Minibinder substitutions against 4,4'-diaponeurosporenoate glycosyltransferase

The target is 4,4'-diaponeurosporenoate glycosyltransferase from Mycobacteriaceae.

Target sequence: MTTIRHVEVVVPARNEQAHIGACLHSLRGSIAVLNAENPGVTGGITVVLNNCADGTLDVVGEFGVRVLTSGADCVGAVRQLGTADAINRARQAGVDTAELWIACTDADTVVPDDWLHRQIEFADSGLDAVIGTVTPGDVSPAIYESWLRHHDLTEGHDHVHGANLGFRADIYLRAGGFRDAESREDVGLVERIRARTQRWVATHQTSVLTSGRTESRVNGGFGTYIAGLEAEAN

Starting binder sequence: MKKEEKERIFEALEEARKMPKEEFLRFLERNSRYLKDPNIALAILVIAWKYDEDAEERVVEVARREGLSRSEIRRFLFPVRYMRER

Structure prediction before any mutation:
């Protein structure tokens, strides 16, 4: 299997001034572990600011990461922009798309220190994609227990979260990439990847924490799901 | 783990949440084999957290006896400890 030479984390952000700092801090920690455990592998972070009207840009500016802006109406187009940018830059640097790993997370998500290293271990074992789990942060213990009761965090789980996807850039391109017309762009991409390769894993080993906030501008998002659990728990 | 068994354990966890600390620790010892299931391990850690750090340490000790690695245990502690600080 082709060895990964570069990892790019792609983070869409819209009005996340309260969360993006913790996200970027955790991502810097994960890149530090990646570098320490995998000499010769480089890592980077690209934040795609999408129609921000708050202080998100100011917070991101403190971290020295790559910043793109998008006026798109859907998160699929935002992820597509960040991923395409990473692929273009890797090609210009002589990194083949089979040697490029894309790790997706959200601006309200915190990753463990071994998040990227674990994904690269999977890539080194021959995998093209890693489909991780999420658990909510900032929710009551009762809501968290209800989440645990209703979500499969075991190996081989059947969930798809845009906050926790990793894939080799060549399979991403073969699958047609993120599509801007899809309401569940993450599910659509994963379905197309699974149709084209058997080299993927659904795992809890890369699990991340994401915001449990219930205010969501998109129907069917993680916050909408948490609001349903809160209603059931009450 | 079978769906029915997982449901029975989650029902028992609802009752365990109401227990005094010492009764919970006995519950933990009786159900230690389930710590290999991430859903149940996290649920047990959430319950332990309402008491004190000693209860959390006891869960870690039992998990090690069940054969969980340091890496696996650290992975389970990450979300619970993060949630505590919020």
């Amino acid at each position: 299997m082709t060895t990964i030479r570069h990892v790019e984390v792609v983070v869409p952000a819209r009005n996340e001034q309260a969360h993006i700092g913790a996200c970027l801090h955790s991502l810097r920690g994960s890149i530090a572990v990646l570098n320490a455990e995998n000499p010769g592998v480089t890592g980077g972070i690209t934040v795609v600011l999408n129609n921000c009207a708050d202080g998100t840009l100011d917070v991101v500016g403190e971290f020295g990461v790559r910043v793109l802006t998008s006026g798109a109406d859907c998160v699929g187009a935002v992820r597509q922009l960040g991923t395409a940018d990473a692929i273009n830059r890797a090609r210009q640097a002589g990194v083949d798309t089979a040697e490029l790993w894309i790790a997706c997370t959200d601006a309200d998500t915190v990753v463990p220190d071994d998040w990227l290293h674990r994904q690269i271990e999977f890539a080194d074992s021959g995998l093209d994609a890693v489909i991780g789990t999420v658990t909510p942060g900032d929710v009551s213990p009762a809501i968290y227990e209800s989440w645990l009761r209703h979500h499969d965090l075991t190996e081989g789980h059947d969930h798809v979260h845009g906050a926790n996807l990793g894939f080799r850039a060549d399979i991403y391109l073969r699958a047609g990439g993120f599509r801007d017309a899809e309401s569940r762009e993450d599910v659509g991409l994963v379905e197309r990847i699974r149709a084209r390769t058997q080299r993927w894993v659904a795992t809890h080993q890369t699990s991340v924490l994401t915001s449990g906030r219930t205010e969501s501008r998109v129907n069917g998002g993680f916050g909408t799901y948490i609001a349903g659990l809160e209603a059931e728990a009450n | 783990m079978k769906k029915e068994e997982k449901e029975r354990i989650f029902e028992a966890l609802e009752e365990a949440r109401k227990m005094p600390k010492e009764e919970f620790l006995r519950f933990l010892e009786r159900n230690s084999r389930y710590l290999k299931d991430p859903n149940i391990a996290l649920a047990i850690l959430v319950i332990a957290w309402k008491y004190d750090e000693d209860a959390e340490e006891r869960v870690v000790e039992v998990a090690r006896r069940e054969g969980l690695s340091r890496s696996e245990i650290r992975r389970f502690l990450f979300p619970v400890r993060y949630m505590r600080e919020r």

All structures and binding outcomes here are computer predictions, not experimental measurements.

The first candidate carries R17Y, in helix 1 of the binder. The original R17 lies against the target's E145 and forms a salt bridge with it. This candidate underperforms the starting design in silico and is not kept. The model cannot place it reliably on the target, so its contacts are unknown, but tyrosine has no positive charge and the loss of the salt bridge is a likely cost.

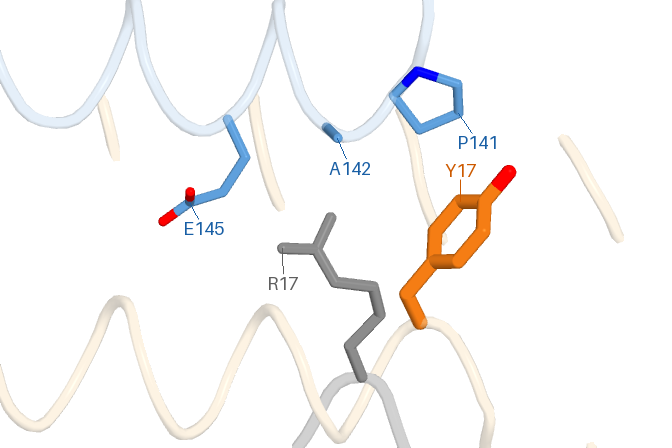
R17Y near P141, A142 and E145, with the old side chain in gray, the new one in orange and target residues in blue. In every panel, a dashed line is a polar contact in that particular model; only those that persist from model to model count as bonds in the text.

The next candidate combines P38K in binder helix 3 with P79D in helix 5. P38 rests on the target's L153, T154 and H204, while P79 only grazes its T135, Y144 and L209. The pair is predicted to diminish binding and is dropped. No dependable binding arrangement emerges. Both substitutions put a charge where a compact, nonpolar ring was, and either could be responsible.

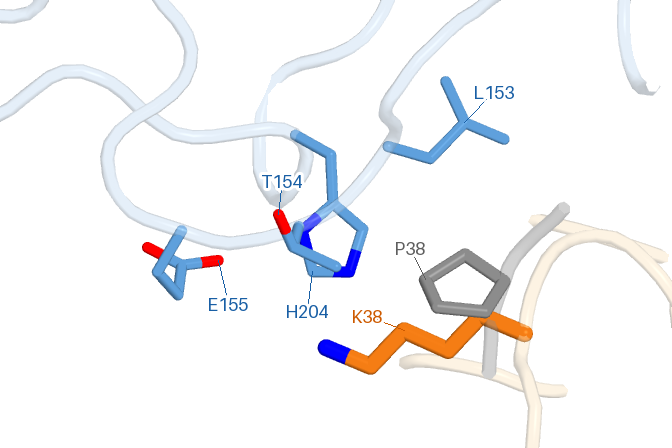
P38K beside target residues L153, T154, E155 and H204.

P38T is then paired with M83Y. Here the binder gives up the same proline, along with a helix 5 methionine that leans on the target's Y144. The candidate underperforms in silico, and the starting design stays. Its position on the target is again uncertain, which leaves open whether the polar threonine, the stiffer tyrosine or both are at fault.

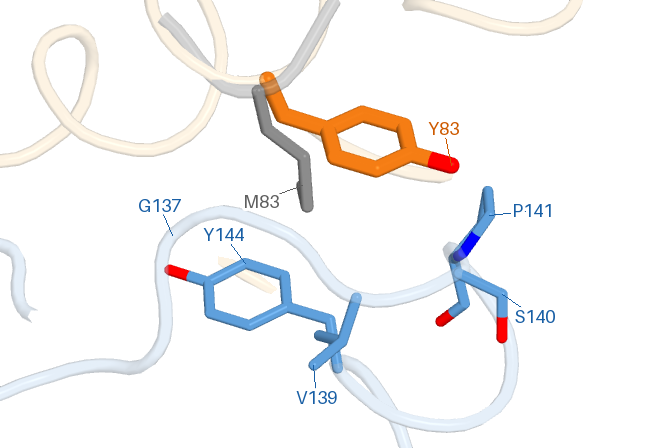
M83Y with target residues G137, V139, S140, P141 and Y144.

L42E replaces a leucine in binder helix 3 that sits against the target's L148. This substitution is predicted to boost binding greatly, and the candidate becomes the best design so far. E42 keeps the L148 contact and adds hydrogen bonds to the target's Y144 and H204. Binder helix 5 also gains contacts, with R75 meeting the target's H204 and S207, and P79 settling on Y144. Glutamate probably suits this spot because its carbon stem can cover L148 while its carboxylate reaches polar groups that leucine cannot bond with.

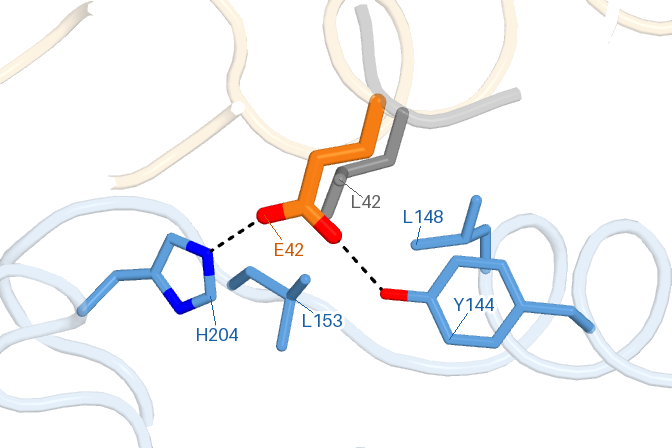
L42E among target residues Y144, L148, L153 and H204.

On that background, E14M and F76M are made together. The binder's E14 forms a salt bridge from helix 1 to the target's R149, and its F76 lies against H204 from helix 5. The result underperforms the best design so far in silico and is set aside. M14 only brushes R149, and M76 has no lasting contact with the target. A charge pair and an aromatic contact vanish at once, so their costs cannot be separated.

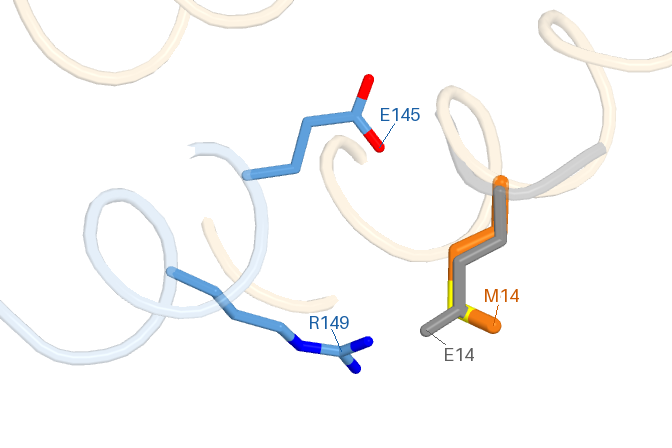
E14M beside target residues E145 and R149.

F76W, on its own, changes the binder phenylalanine that touches the target's H204. Binding is predicted to diminish, so F76 stays. The tryptophan makes no consistent contact, and the binder's R74 now sits near the target's R118, which shares its positive charge. The larger ring may be unable to lie where phenylalanine does, and the charge repulsion could add to the loss.

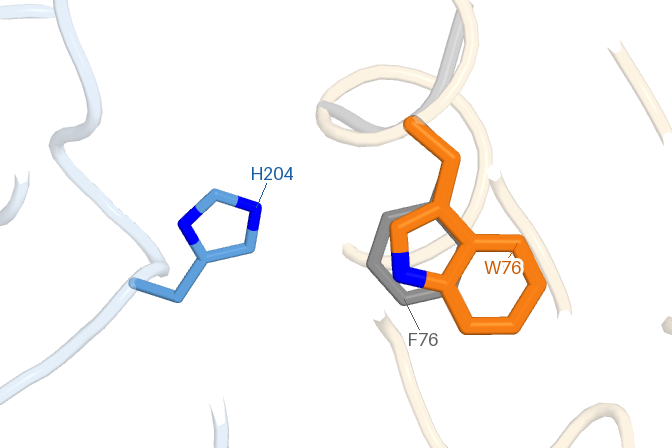
F76W near the target's H204.

P38G removes the binder ring that rests on the target's L153, T154 and H204. This candidate underperforms by a wide margin in silico and is discarded. G38 has no stable contact, and the binder's R75 also loses touch with H204. Proline probably supplies both a snug surface against these target loops and a rigid backbone, and glycine offers neither. That reading also fits the earlier lysine and threonine candidates, although each carried another substitution.

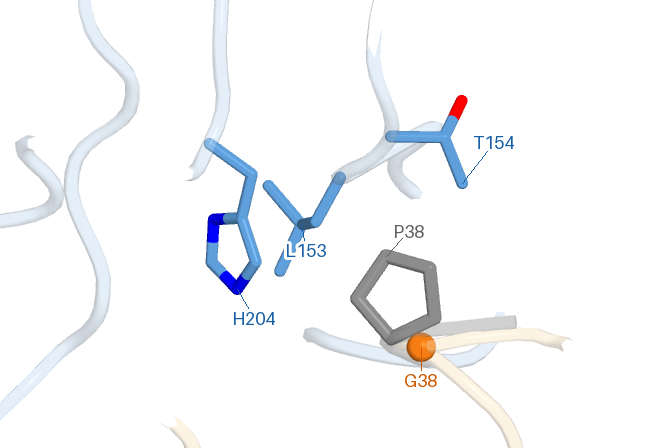
P38G with target residues L153, T154 and H204.

K6S shortens a lysine in binder helix 1 that makes only glancing contact with the target's D152 and T154. The substitution is predicted to diminish binding and is not carried forward. S6 has no regular partner on the target. A long, positive side chain may be drawn to the acidic D152 even without a steady salt bridge, though the contacts alone explain little.

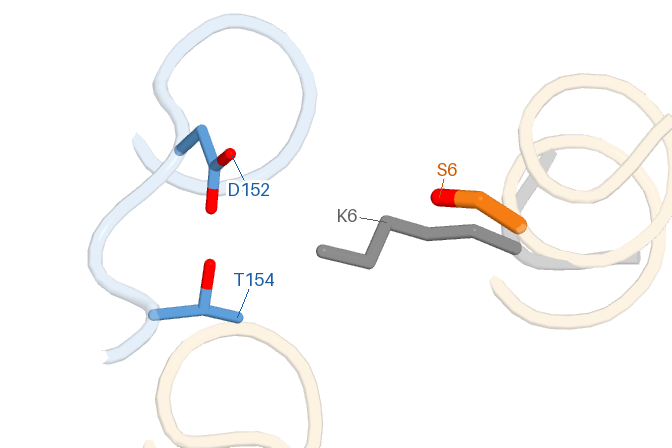
K6S near target residues D152 and T154.

E11D trims a glutamate in binder helix 1 that just reaches the target's R149. Predicted binding is essentially unchanged, and E11 is retained. D11 does form a salt bridge with R149. That arginine already pairs with the binder's E7 and E14, so a further acidic partner may have little to add.

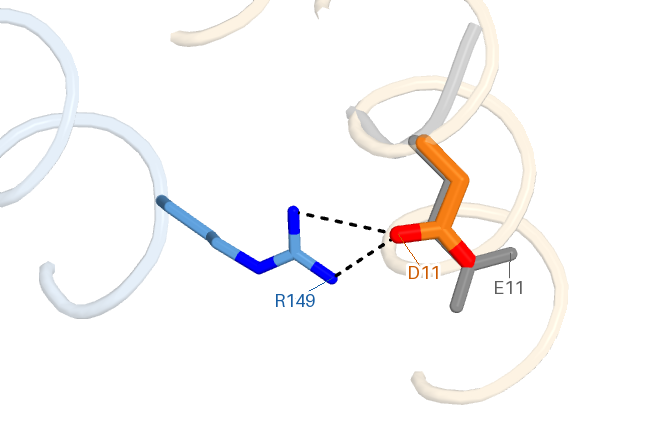
E11D beside the target's R149.

W49L changes a tryptophan in binder helix 3 that lightly touches the target's P141. The candidate outperforms the best design so far in silico and takes its place, now carrying L42E and W49L. L49 is just as marginal a contact, and the differences appear in binder helix 5. Y82 gains a hydrogen bond to the target's D138 and M83 comes against P141, while P79 loses its contact with L209. Removing the bulky ring may let that end of the helix settle more favorably.

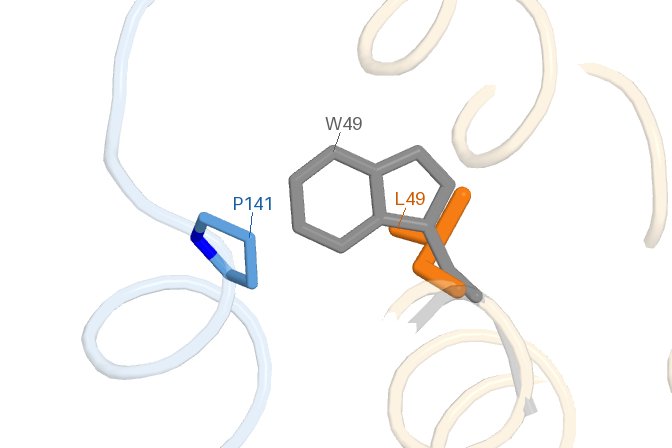
W49L near the target's P141.

The next candidate joins E66R in binder helix 4 with F76W in helix 5. In the model of the best design so far, neither E66 nor F76 touches the target consistently. The pair performs about equally in silico and is not adopted. R66 and W76 also stay clear of the target. F76W may cost less here because there is no steady H204 contact to lose, or E66R may offset it.

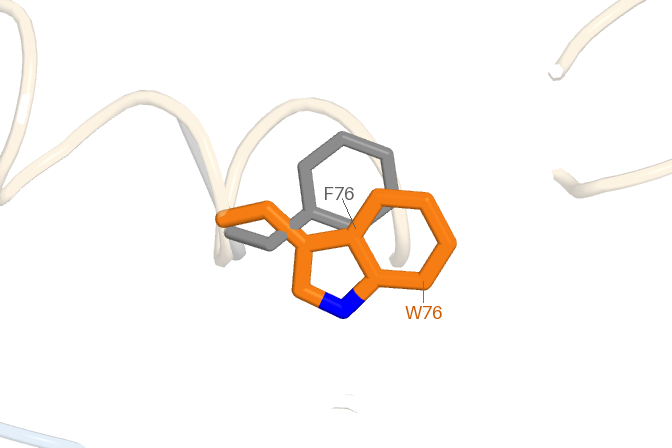
F76W, with no target residue close enough to be drawn.

P79F puts an aromatic side chain in place of the binder proline that sits on the target's Y144. Predicted binding diminishes sharply, and the proline stays. The model finds no trustworthy placement for this candidate. Phenylalanine may be too large for the space between the target's Y144 and L209, and removing a proline could also alter the shape of binder helix 5.

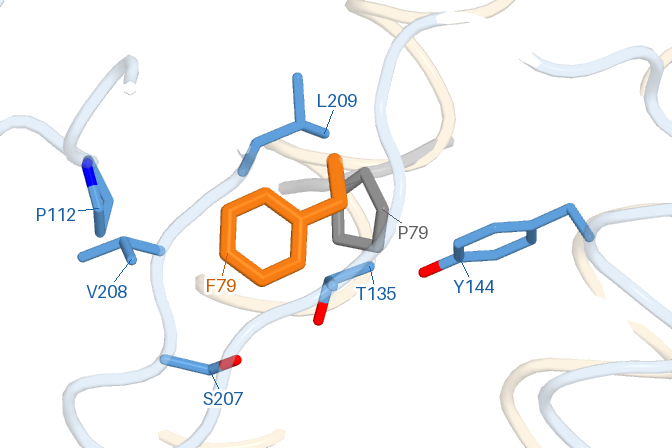
P79F among target residues P112, T135, Y144, S207, V208 and L209.

E66R is next combined with R70E, swapping the charges of binder positions in helices 4 and 5. Neither original residue has a persistent target contact. Together they are predicted to boost binding, and both join L42E and W49L in the best design so far. The new side chains do not engage the target either, so contacts do not explain the gain. An effect on the binder's own fold or charge distribution is possible, but neither substitution is tested alone.

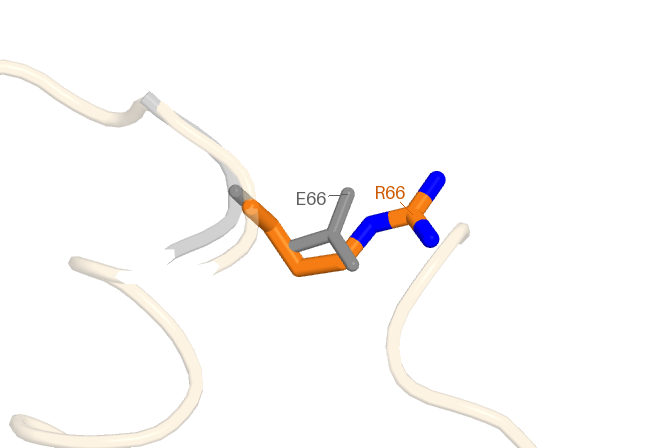
E66R, with no target residue within drawing range.

Y82L replaces a tyrosine in binder helix 5 that covers the target's V110, G137 and L209 and hydrogen bonds to its D138. In silico the candidate is level with the best design so far, which keeps Y82. L82 holds only the L209 contact, while the binder's P79 regains its own contact with that residue. Hydrophobic cover of L209 may therefore matter more here than the hydrogen bond.

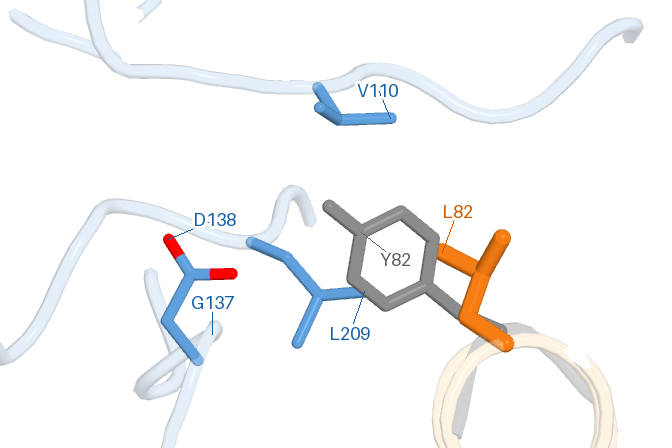
Y82L with target residues V110, G137, D138 and L209.

P79M tries a flexible hydrophobic side chain in place of the binder proline against the target's Y144. It underperforms heavily in silico and is rejected. M79 only skims Y144 and L209. The binder's R75 gains a hydrogen bond to the target's H204 backbone but loses contact with S207. Since flexibility does not rescue the position, proline's compact shape or its backbone constraint is probably what counts.

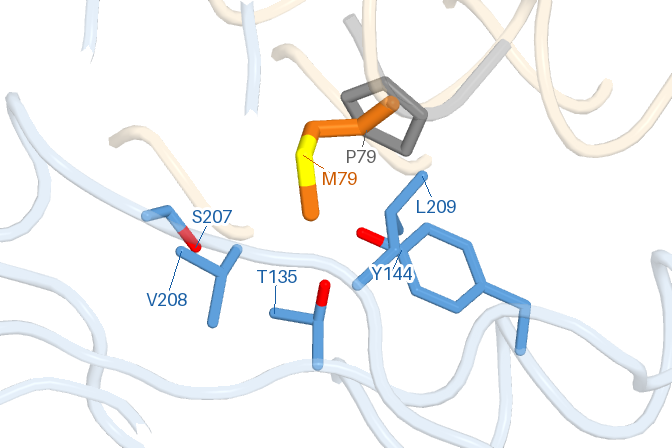
P79M among target residues T135, Y144, S207, V208 and L209.

F10L and N39D come together. From binder helix 1, F10 lies across the target's L148 and R149. From helix 3, N39 touches the target's L153 and hydrogen bonds to the backbone of L148, H151 and L153. A large drop in binding is predicted, and neither substitution is kept. The candidate cannot be positioned with any certainty. Aspartate lacks asparagine's donor NH2 group and would be repelled by backbone carbonyls, which makes N39D a plausible cause, but the smaller side chain at position 10 may contribute.

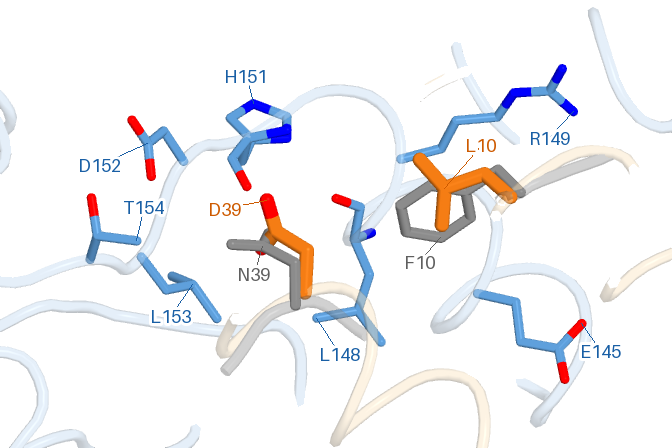
N39D and F10L overlaid on the earlier design's pose, with target residues including L148, R149, H151 and L153.

A43N enlarges an alanine in binder helix 3 that has faint contact with the target's E145 and L148. Predicted binding hardly moves, so A43 remains. N43 only grazes L148, but the contacts of binder helix 1 change. K6 now lies against the target's D152 and T154 and hydrogen bonds to T154, while F10 comes away from L148 and R149, and R17 no longer rests on E145. These gains and losses appear to cancel.

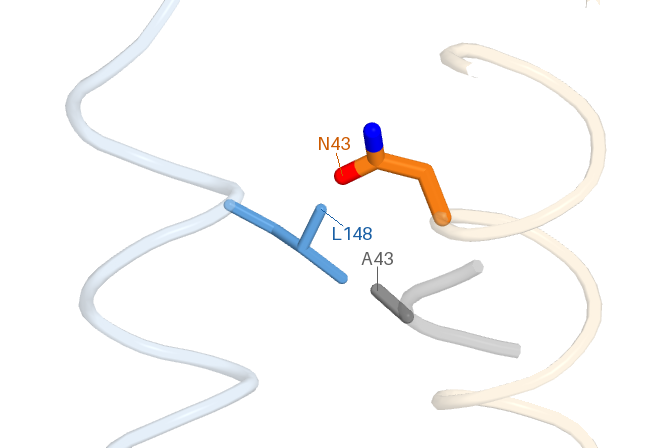
A43N beside the target's L148.

F78Y and P79L alter neighboring residues in binder helix 5. F78 covers a hydrophobic patch formed by the target's V110, V111, P112 and L209, and P79 sits on Y144. This candidate underperforms markedly in silico and is dropped. Y78 keeps P112 and L209 and hydrogen bonds to the V111 backbone, but no longer lies against the valines, and L79 touches L209 instead of Y144. The binder's E42 moves against H204, but its R75 loses S207, Y82 loses the D138 bond and M83 leaves P141. The other results at position 79 point toward P79L, though F78Y cannot be cleared.

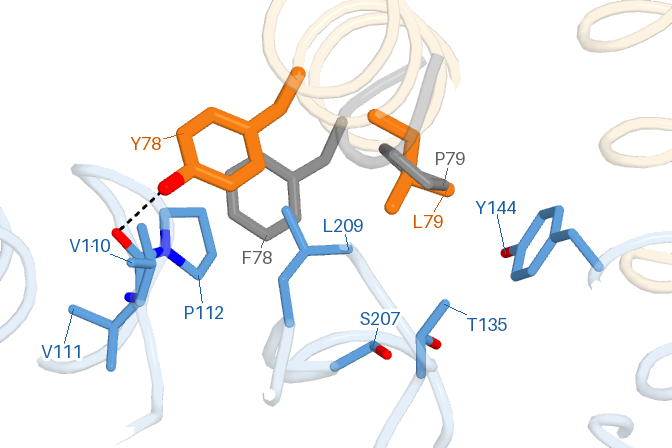
F78Y and P79L with target residues including V110, V111, P112, Y144 and L209.

The best design overall carries L42E, W49L, E66R and R70E. It far outperforms the starting design in silico, and its interface is modelled with confidence.

Final binder sequence: MKKEEKERIFEALEEARKMPKEEFLRFLERNSRYLKDPNIAEAILVIALKYDEDAEERVVEVARRRGLSESEIRRFLFPVRYMRER

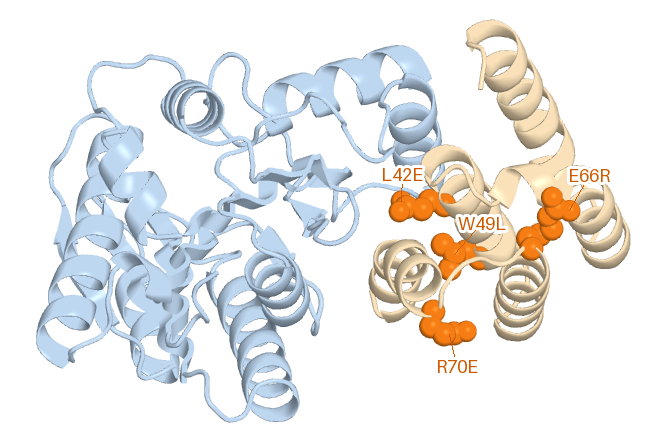
The final complex, with the target in pale blue, the binder in pale orange and side chains that differ from the start as orange spheres.

For this target, the predictions favor a binder whose helix 3 combines close fit with well-placed polar groups. Glutamate at position 42 gives the clearest gain, covering the target's L148 while bonding to Y144 and H204. Proline at 38 fits against the target's L153, T154 and H204, and asparagine at 39 bonds to the adjacent backbone. V46 adds nonpolar contact with the target's P141 and Y144, and leucine is preferred over tryptophan at 49.

In binder helix 5, the favored design has proline at 79 against the target's Y144, phenylalanine at 78 on the V110, V111, P112 and L209 patch, and methionine at 83 against P141 and Y144. Position 82 accepts tyrosine or leucine over L209, and R75 lies along the target's H204, Q205 and S207. Helix 1 supplies complementary charges, with E7 and E14 facing the target's R149 and R17 facing E145, while F10 covers L148 and R149. Away from the interface, R66 and E70 are favored as a pair.

The predictions argue most strongly against replacing P38 or P79, since every candidate that does so underperforms. They also discourage removing the positive side chain at 6 or 17 and, less conclusively, losing the acid at 14 or placing one at 39. An extra salt bridge or hydrogen bond at the edge of the interface does not by itself improve predicted binding.